The target was cytochrome c from an unclassified gammaproteobacterium.

Target sequence: MMTAFVTLLAAAEVLSPPARPAKLEICALCHGEDGRAKTPVAPNLAGQNAAYMERALHRFRTGQRDGDGMNALVRSLTPEEVSELVAWYAAQPCLGPQP

Starting nanobody sequence: EVQLVESGGGLVEAGGSLRLSCVASGLTSSDGSMAWFRQVPGQEREFVSHIFVKLDFPFYADSVKGRFTISRDNAKNAMYLQMNELKPDDTAVYYCAASEEAVPPGPKSPALTFWGQGTQVTVSS

Predicted starting complex, target first:
Amino acid sequence: MMTAFVTLLAAAEVLSPPARPAKLEICALCHGEDGRAKTPVAPNLAGQNAAYMERALHRFRTGQRDGDGMNALVRSLTPEEVSELVAWYAAQPCLGPQP
Amino acid sequence: EVQLVESGGGLVEAGGSLRLSCVASGLTSSDGSMAWFRQVPGQEREFVSHIFVKLDFPFYADSVKGRFTISRDNAKNAMYLQMNELKPDDTAVYYCAASEEAVPPGPKSPALTFWGQGTQVTVSS
Repeated sequence: MMTAFVTLLAAAEVLSPPARPAKLEICALCHGEDGRAKTPVAPNLAGQNAAYMERALHRFRTGQRDGDGMNALVRSLTPEEVSELVAWYAAQPCLGPQP
Repeated sequence: EVQLVESGGGLVEAGGSLRLSCVASGLTSSDGSMAWFRQVPGQEREFVSHIFVKLDFPFYADSVKGRFTISRDNAKNAMYLQMNELKPDDTAVYYCAASEEAVPPGPKSPALTFWGQGTQVTVSS
């Protein structure tokens, strides 16, 4: 009596990566497309906490935080564009362990 | 060696227009920034406008927004500032600045490493 093993193929729910934001290029000039900064004046954003970035960008927009140029950049974005950019960078692979 | 040469300054009556030019030589990167600053004697340099070399995405100080337009001509390696509806408060020495790498726009752009000699703009009332 041969026991048939039924392999149940569970359909893994594949989470799609965030769509590439239309205004990513502006941010990427300094922060990189993957959130690994290209200039010494910009922090890395790869894998950064989304809630932190939302709050920081809000504070730049309102002037509650001086961003040394980020204030003007954030004011050029709608709240929807901010959310798209935050989701993009938060989804990027984090930087590796520091020595 | 990177050199920036401004031109187009002068004396103009309030409500008039001027177009400043900045011709850059020796810039090798397409990823950089170019900007206009202005300075009144005894005051710190004030941000006026910024553009990325690679992207047509200009930024302006609130005091000039809607009156000034920054543009580039990549073939001539030149940047322009069209200044309309000029006011006496726009009187200053105008400086062109550039960097080989992108910098954020705004009043504190310490990464702008190349500066022109300036061109005087005087707006009479």

The structures and outcomes described here are predictions from a structural model and have not been verified by measurement.

## Variant G106L

The modelled interaction with the target was essentially unaffected by G106L. Gly106, in the binder's CDR3, had made no persistent contact, and leucine only grazed the target's Gly69 and Ala72, probably burying too little surface to matter. The edit was not retained.

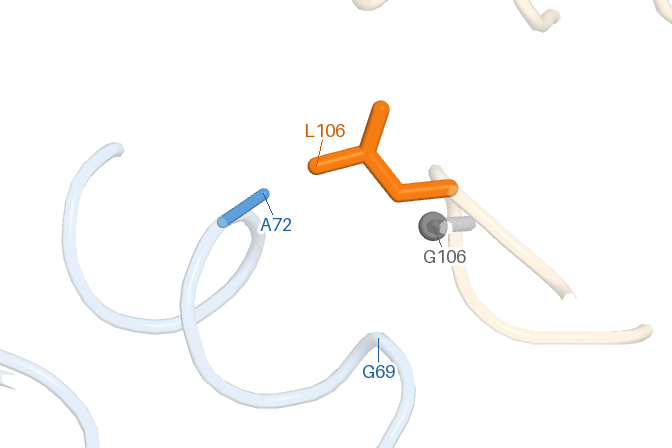
G106L beside target Gly69 and Ala72, with the old side chain gray, the new one orange and target residues blue. These views use one predicted model apiece and draw its polar contacts as dashes; the text follows the consensus of the predictions, so the two can differ.

## Variant P104F

P104F left the nanobody a weaker predicted binder. In CDR3, Pro104 had rested against the target's Gly69, and phenylalanine also reached Met70 and Leu73. However, binder Phe57 lost target Ser76, and binder Pro105 lost Leu73, suggesting that the larger ring displaced other contacts. Proline was kept.

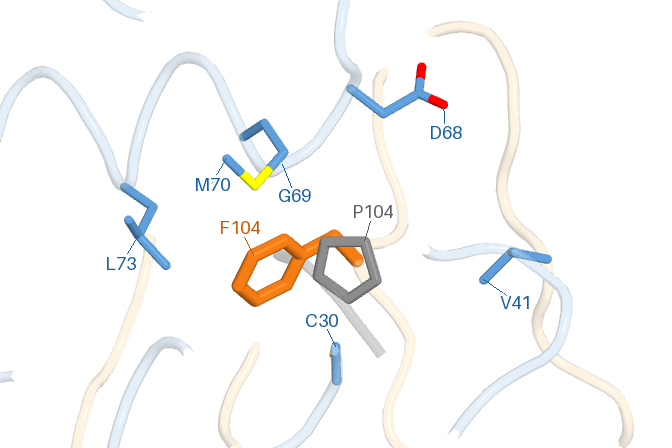
P104F with target Gly69, Met70, Leu73 and nearby residues.

## Variant F57Y

Tighter binding was computed for F57Y. This CDR2 ring still lay against the target's Lys23, Ile26 and Ser76, while tyrosine added hydrogen bonds to Ser76, including its backbone. The hydroxyl apparently supplied a polar anchor without sacrificing aromatic packing. This variant became the best design so far.

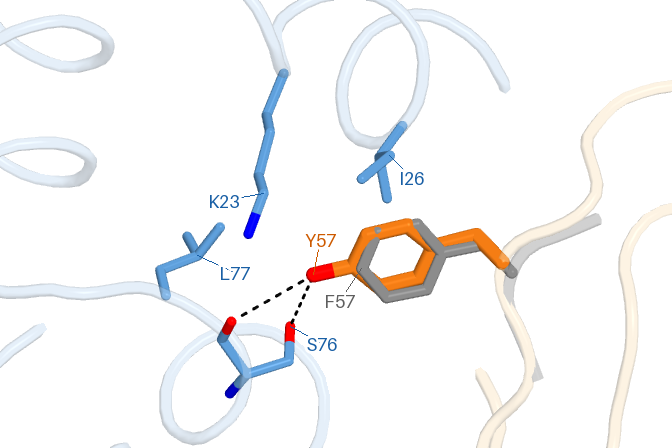
F57Y with target Lys23, Ile26, Ser76 and Leu77.

## Variant E101I and P105I

The predicted effect of E101I with P105I, both in CDR3, was favorable. Position 101 exchanged marginal contact with target Thr39 and Pro40 for marginal contact with Val41, while position 105 left Leu73 and merely brushed Gly69. Elsewhere, the binder's framework residue Phe47 gained target Ala72, Tyr57 gained Leu73, and Phe59 gained Ser76. The benefit may therefore have come from reseating these aromatics, though neither edit could be credited alone. Both were carried forward in the best design so far.

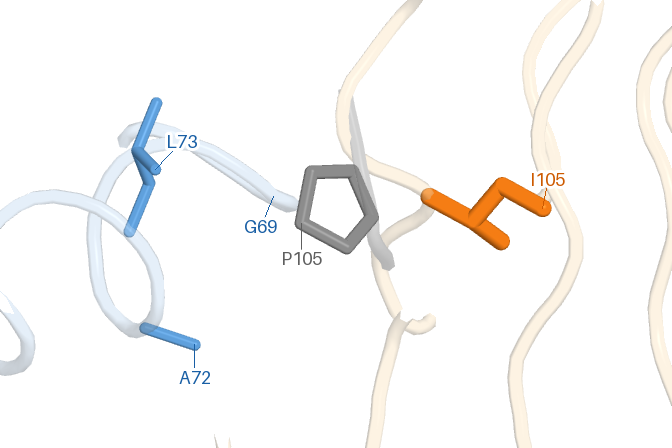
P105I with target Gly69, Ala72 and Leu73.

## Variant F52L and L55R

The variant combining F52L and L55R in CDR2 was predicted to lose much affinity. Position 52 still touched the target's Leu29. Arg55 kept leucine's contacts with Glu25, Ile26 and Leu29 and added a salt bridge to Glu25. Binder Lys54 gained Leu29, while binder Pro107 lost Asp68. A smaller residue at 52 or a charge beside hydrophobic surface may have outweighed the bridge. Both edits were discarded.

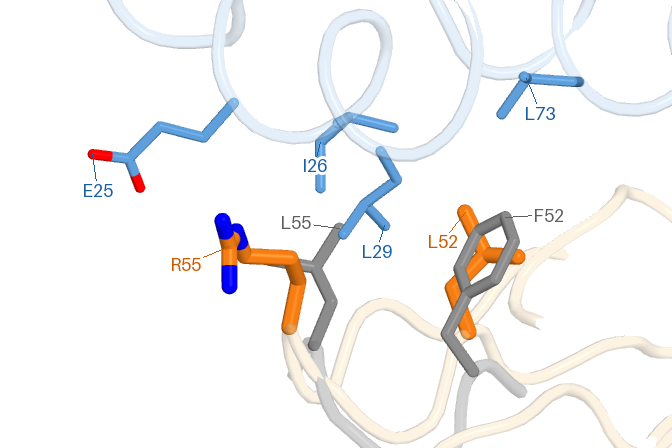
L55R and F52L with target Glu25, Ile26, Leu29 and Leu73.

## Variant F59Y and K108Y

The modelled interaction suffered severely with F59Y and K108Y, and the binder could not be placed reliably. Previously, Phe59 in CDR2 had covered the target's Ala72, Leu73 and Ser76. Lys108 in CDR3 had formed a salt bridge to target Asp66 and lain against Asp68, hydrogen-bonding to it through the binder's backbone. Tyrosine could not supply that charge, but the responsibility of each edit remained unknown. Neither was kept.

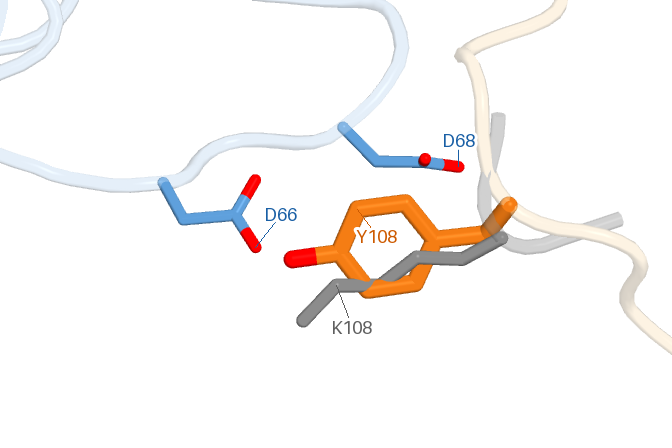
K108Y laid onto the earlier design's pose, with target Asp66 and Asp68.

## Variant F59S and I105V

F59S with I105V left a far weaker predicted binder. Serine lost all of Phe59's steady contacts, while Val105, like isoleucine, only skimmed the target, at Asp68 and Gly69. Binder Phe47, Tyr57 and Val103 also lost target Ala72, Leu73 and Val41, respectively. Removing the ring from a largely nonpolar helical face was the likelier cause, although it was not isolated. The pair was rejected.

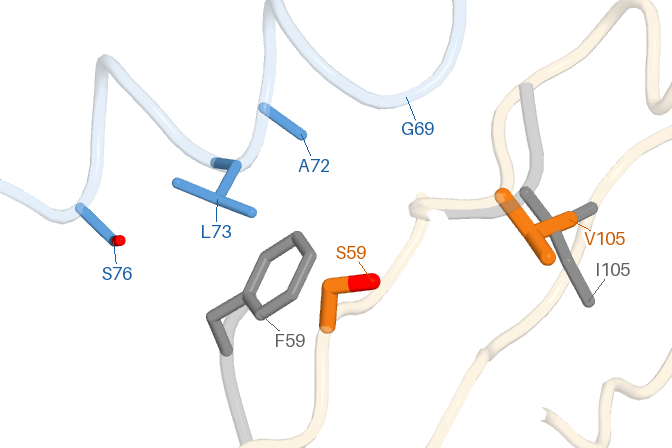
F59S and I105V with target Gly69, Ala72, Leu73 and Ser76.

## Variant P107Y

Much weaker binding was computed for P107Y. Tyrosine kept this CDR3 proline's contact with target Asp68 and added Val41, while binder Pro104 gained Val41 and Ile105 gained Leu73. However, binder Phe47 lost Ala72, and Tyr57 lost both Leu73 and its hydrogen bond to the Ser76 backbone. The bulkier residue seemed to shift the binder at the expense of more valuable contacts, and proline was retained.

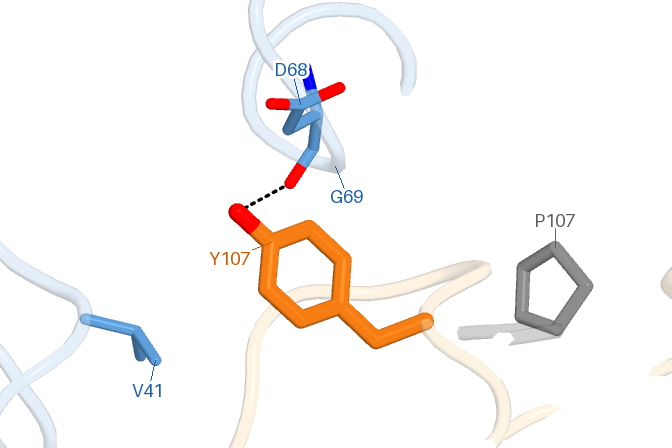
P107Y with the old binder laid onto the new pose, showing target Val41, Asp68 and Gly69.

## Variant K108R

The predicted effect of K108R was approximately neutral. Arginine preserved the salt bridge to the target's Asp66 but lost lysine's packing and backbone hydrogen bond with Asp68. This suggested that positive charge mattered more than the exact side chain. Lysine remained in place.

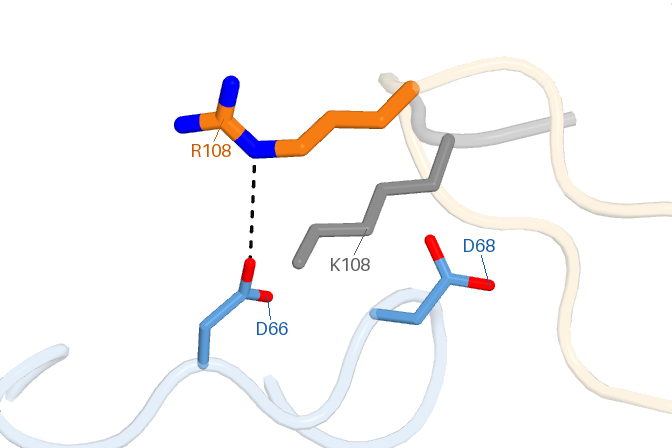
K108R with target Asp66 and Asp68.

## Variant P110R

The P110R variant lost considerable predicted affinity. Pro110 in CDR3 had only grazed target Asp68, whereas arginine formed a salt bridge with Asp66. Binder Ile101 gained Val41, and Pro104 formed a backbone hydrogen bond with Gly69. Yet binder Phe47, Leu55 and Tyr57 lost target Ala72, Leu29 and Leu73, respectively. Proline may have held the loop in a shape that supported this packing, and it was kept.

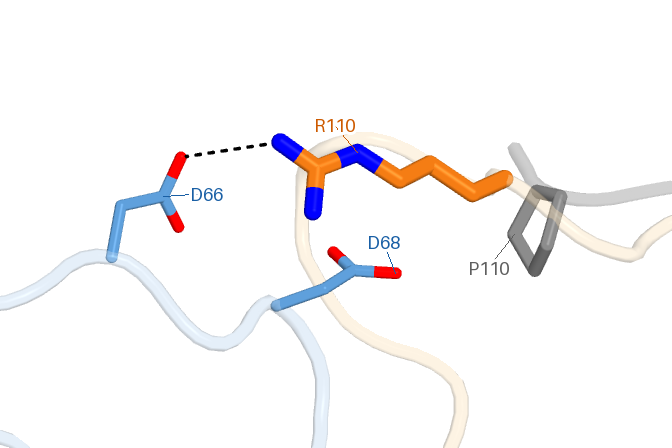
P110R with target Asp66 and Asp68.

## Variant A102G

The modelled interaction was little changed by A102G. Ala102 in CDR3 had sat against the target's Leu29, while glycine made only faint contact with Leu29 and Cys30. Binder Val103 exchanged target Val41 for Cys30. The alanine methyl thus appeared dispensable, but the edit was not adopted.

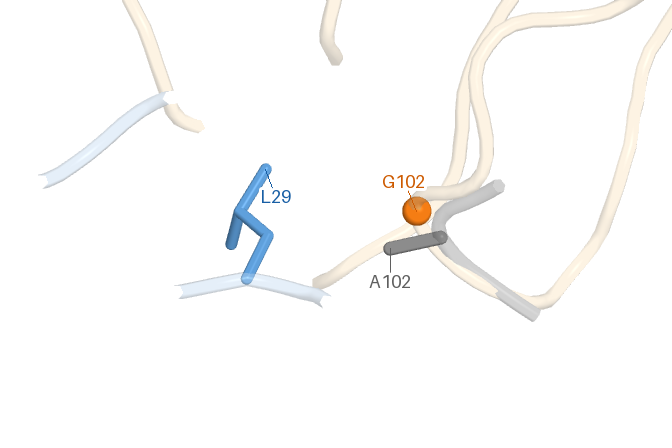
A102G with target Leu29.

## Variant P104M

P104M left the nanobody a much weaker predicted binder. Pro104 by then touched the target's Gly69, Met70 and Leu73, and methionine touched the same residues, so contacts did not explain the loss. Together with P104F, the result suggested a need for proline's compact shape or backbone restraint. The edit was discarded.

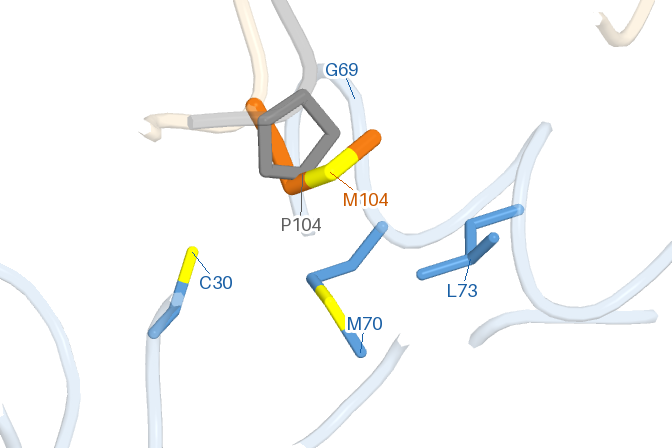
P104M with target Cys30, Gly69, Met70 and Leu73.

## Variant Y57F and K108F

Weaker binding was computed for Y57F with K108F. Phe57 kept the target's Lys23 and Ile26 but lost Leu73 and Ser76, including the hydrogen bonds. Phe108 only brushed Asp66 and Asp68, with no salt bridge. Binder Leu112 replaced Val103 against target Val41. Both edits removed polar anchors, so either could have contributed, and neither was retained.

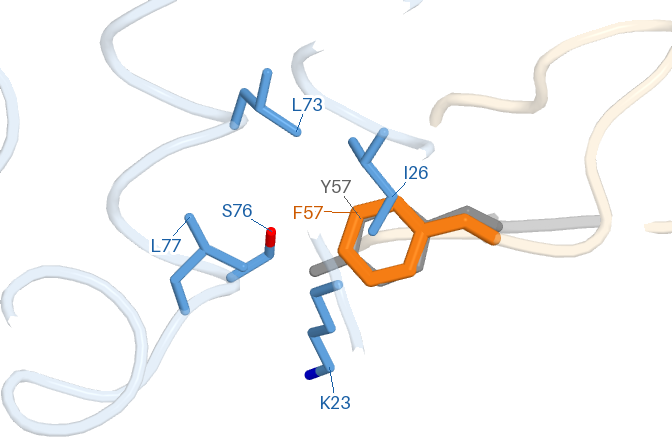
Y57F with target Lys23, Ile26, Leu73, Ser76 and Leu77.

## Variant L55I and P110Y

The predicted effect of L55I with P110Y was detrimental. Isoleucine met the same target residues as leucine (Glu25, Ile26 and Leu29), and tyrosine, like proline, scarcely reached Asp68. The contacts offered no explanation, although altered branching at 55 or a looser loop at 110 was plausible. The pair was set aside.

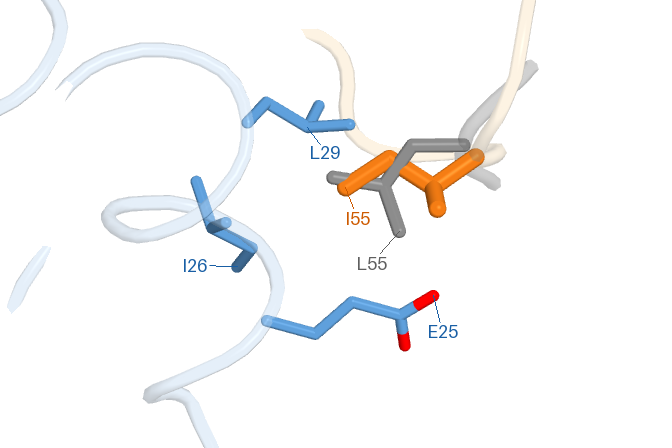
L55I with target Glu25, Ile26 and Leu29.

## Variant Y57P and P110V

The variant carrying Y57P and P110V was predicted to lose affinity sharply. Pro57 kept only a trace of contact with target Ile26, giving up tyrosine's broad packing and hydrogen bonds, and Val110 had no lasting contact. Binder Phe52 gained target Leu73, while Pro107 lost Asp68. Removal of the tyrosine anchor probably mattered, though P110V may have contributed. Both edits were rejected.

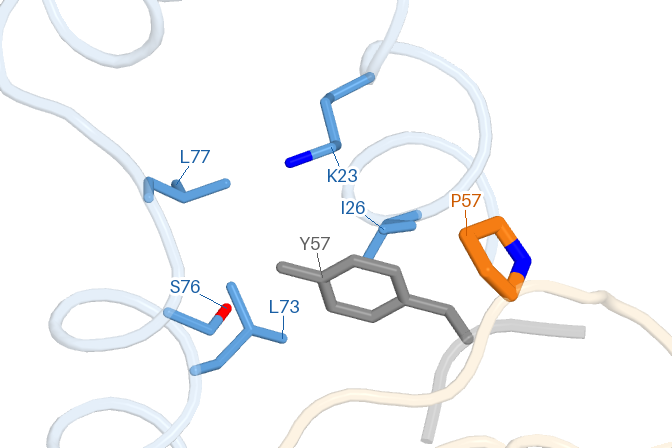
Y57P with target Lys23, Ile26, Leu73, Ser76 and Leu77.

## Variant K108Q and P110S

The modelled interaction suffered greatly with K108Q and P110S. Uncharged Gln108 lost the bridge to target Asp66 and only skimmed Asp68, from which Ser110 withdrew. Binder Ile101 gained target Thr39, but Phe47 lost Ala72, and Tyr57 lost its packing against Leu73 and Ser76. Lost charge and lost loop rigidity were both possible causes. Neither edit was kept.

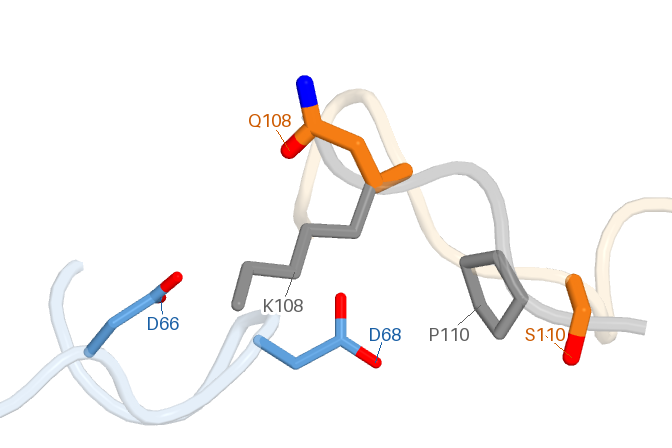
K108Q and P110S with target Asp66 and Asp68.

## The final design and the target's preferences

The best design overall carried F57Y, E101I and P105I. It was predicted to bind far better than the starting nanobody, with moderate confidence in the modelled interface.

Final sequence: EVQLVESGGGLVEAGGSLRLSCVASGLTSSDGSMAWFRQVPGQEREFVSHIFVKLDYPFYADSVKGRFTISRDNAKNAMYLQMNELKPDDTAVYYCAASEIAVPIGPKSPALTFWGQGTQVTVSS

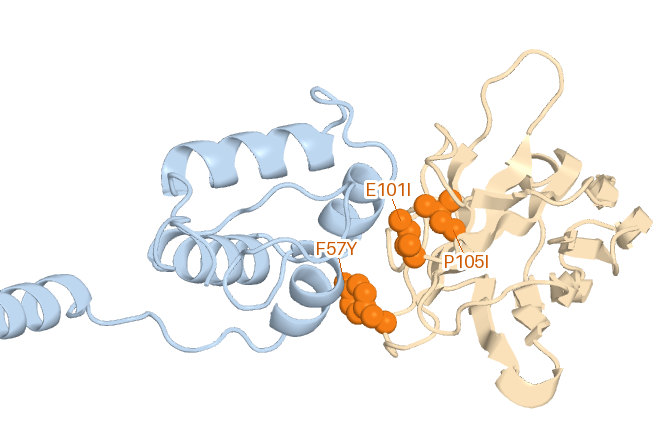
The final complex, with the target pale blue, the binder pale orange and side chains that differ from the start as orange spheres.

The predictions favored hydrophobic coverage of the target's helices, secured by polar anchors. Binder Phe52 and Leu55 covered the surface around target Leu29, while Phe47, Tyr57 and Phe59 covered Ala72, Leu73 and Ser76. Position 57 was best served by an aromatic ring able to hydrogen-bond to Ser76, and position 108 by lysine or arginine opposite Asp66. In CDR3, the predictions favored proline at 104, 107 and 110 and the isoleucine pair at 101 and 105, whereas 102 and 106 tolerated the edits tried.

The changes to avoid, according to the predictions, were larger residues in place of those prolines and, on the evidence of paired edits, loss of the CDR2 rings or the charge at 108. New salt bridges or extra contacts brought no predicted benefit when established packing was lost elsewhere.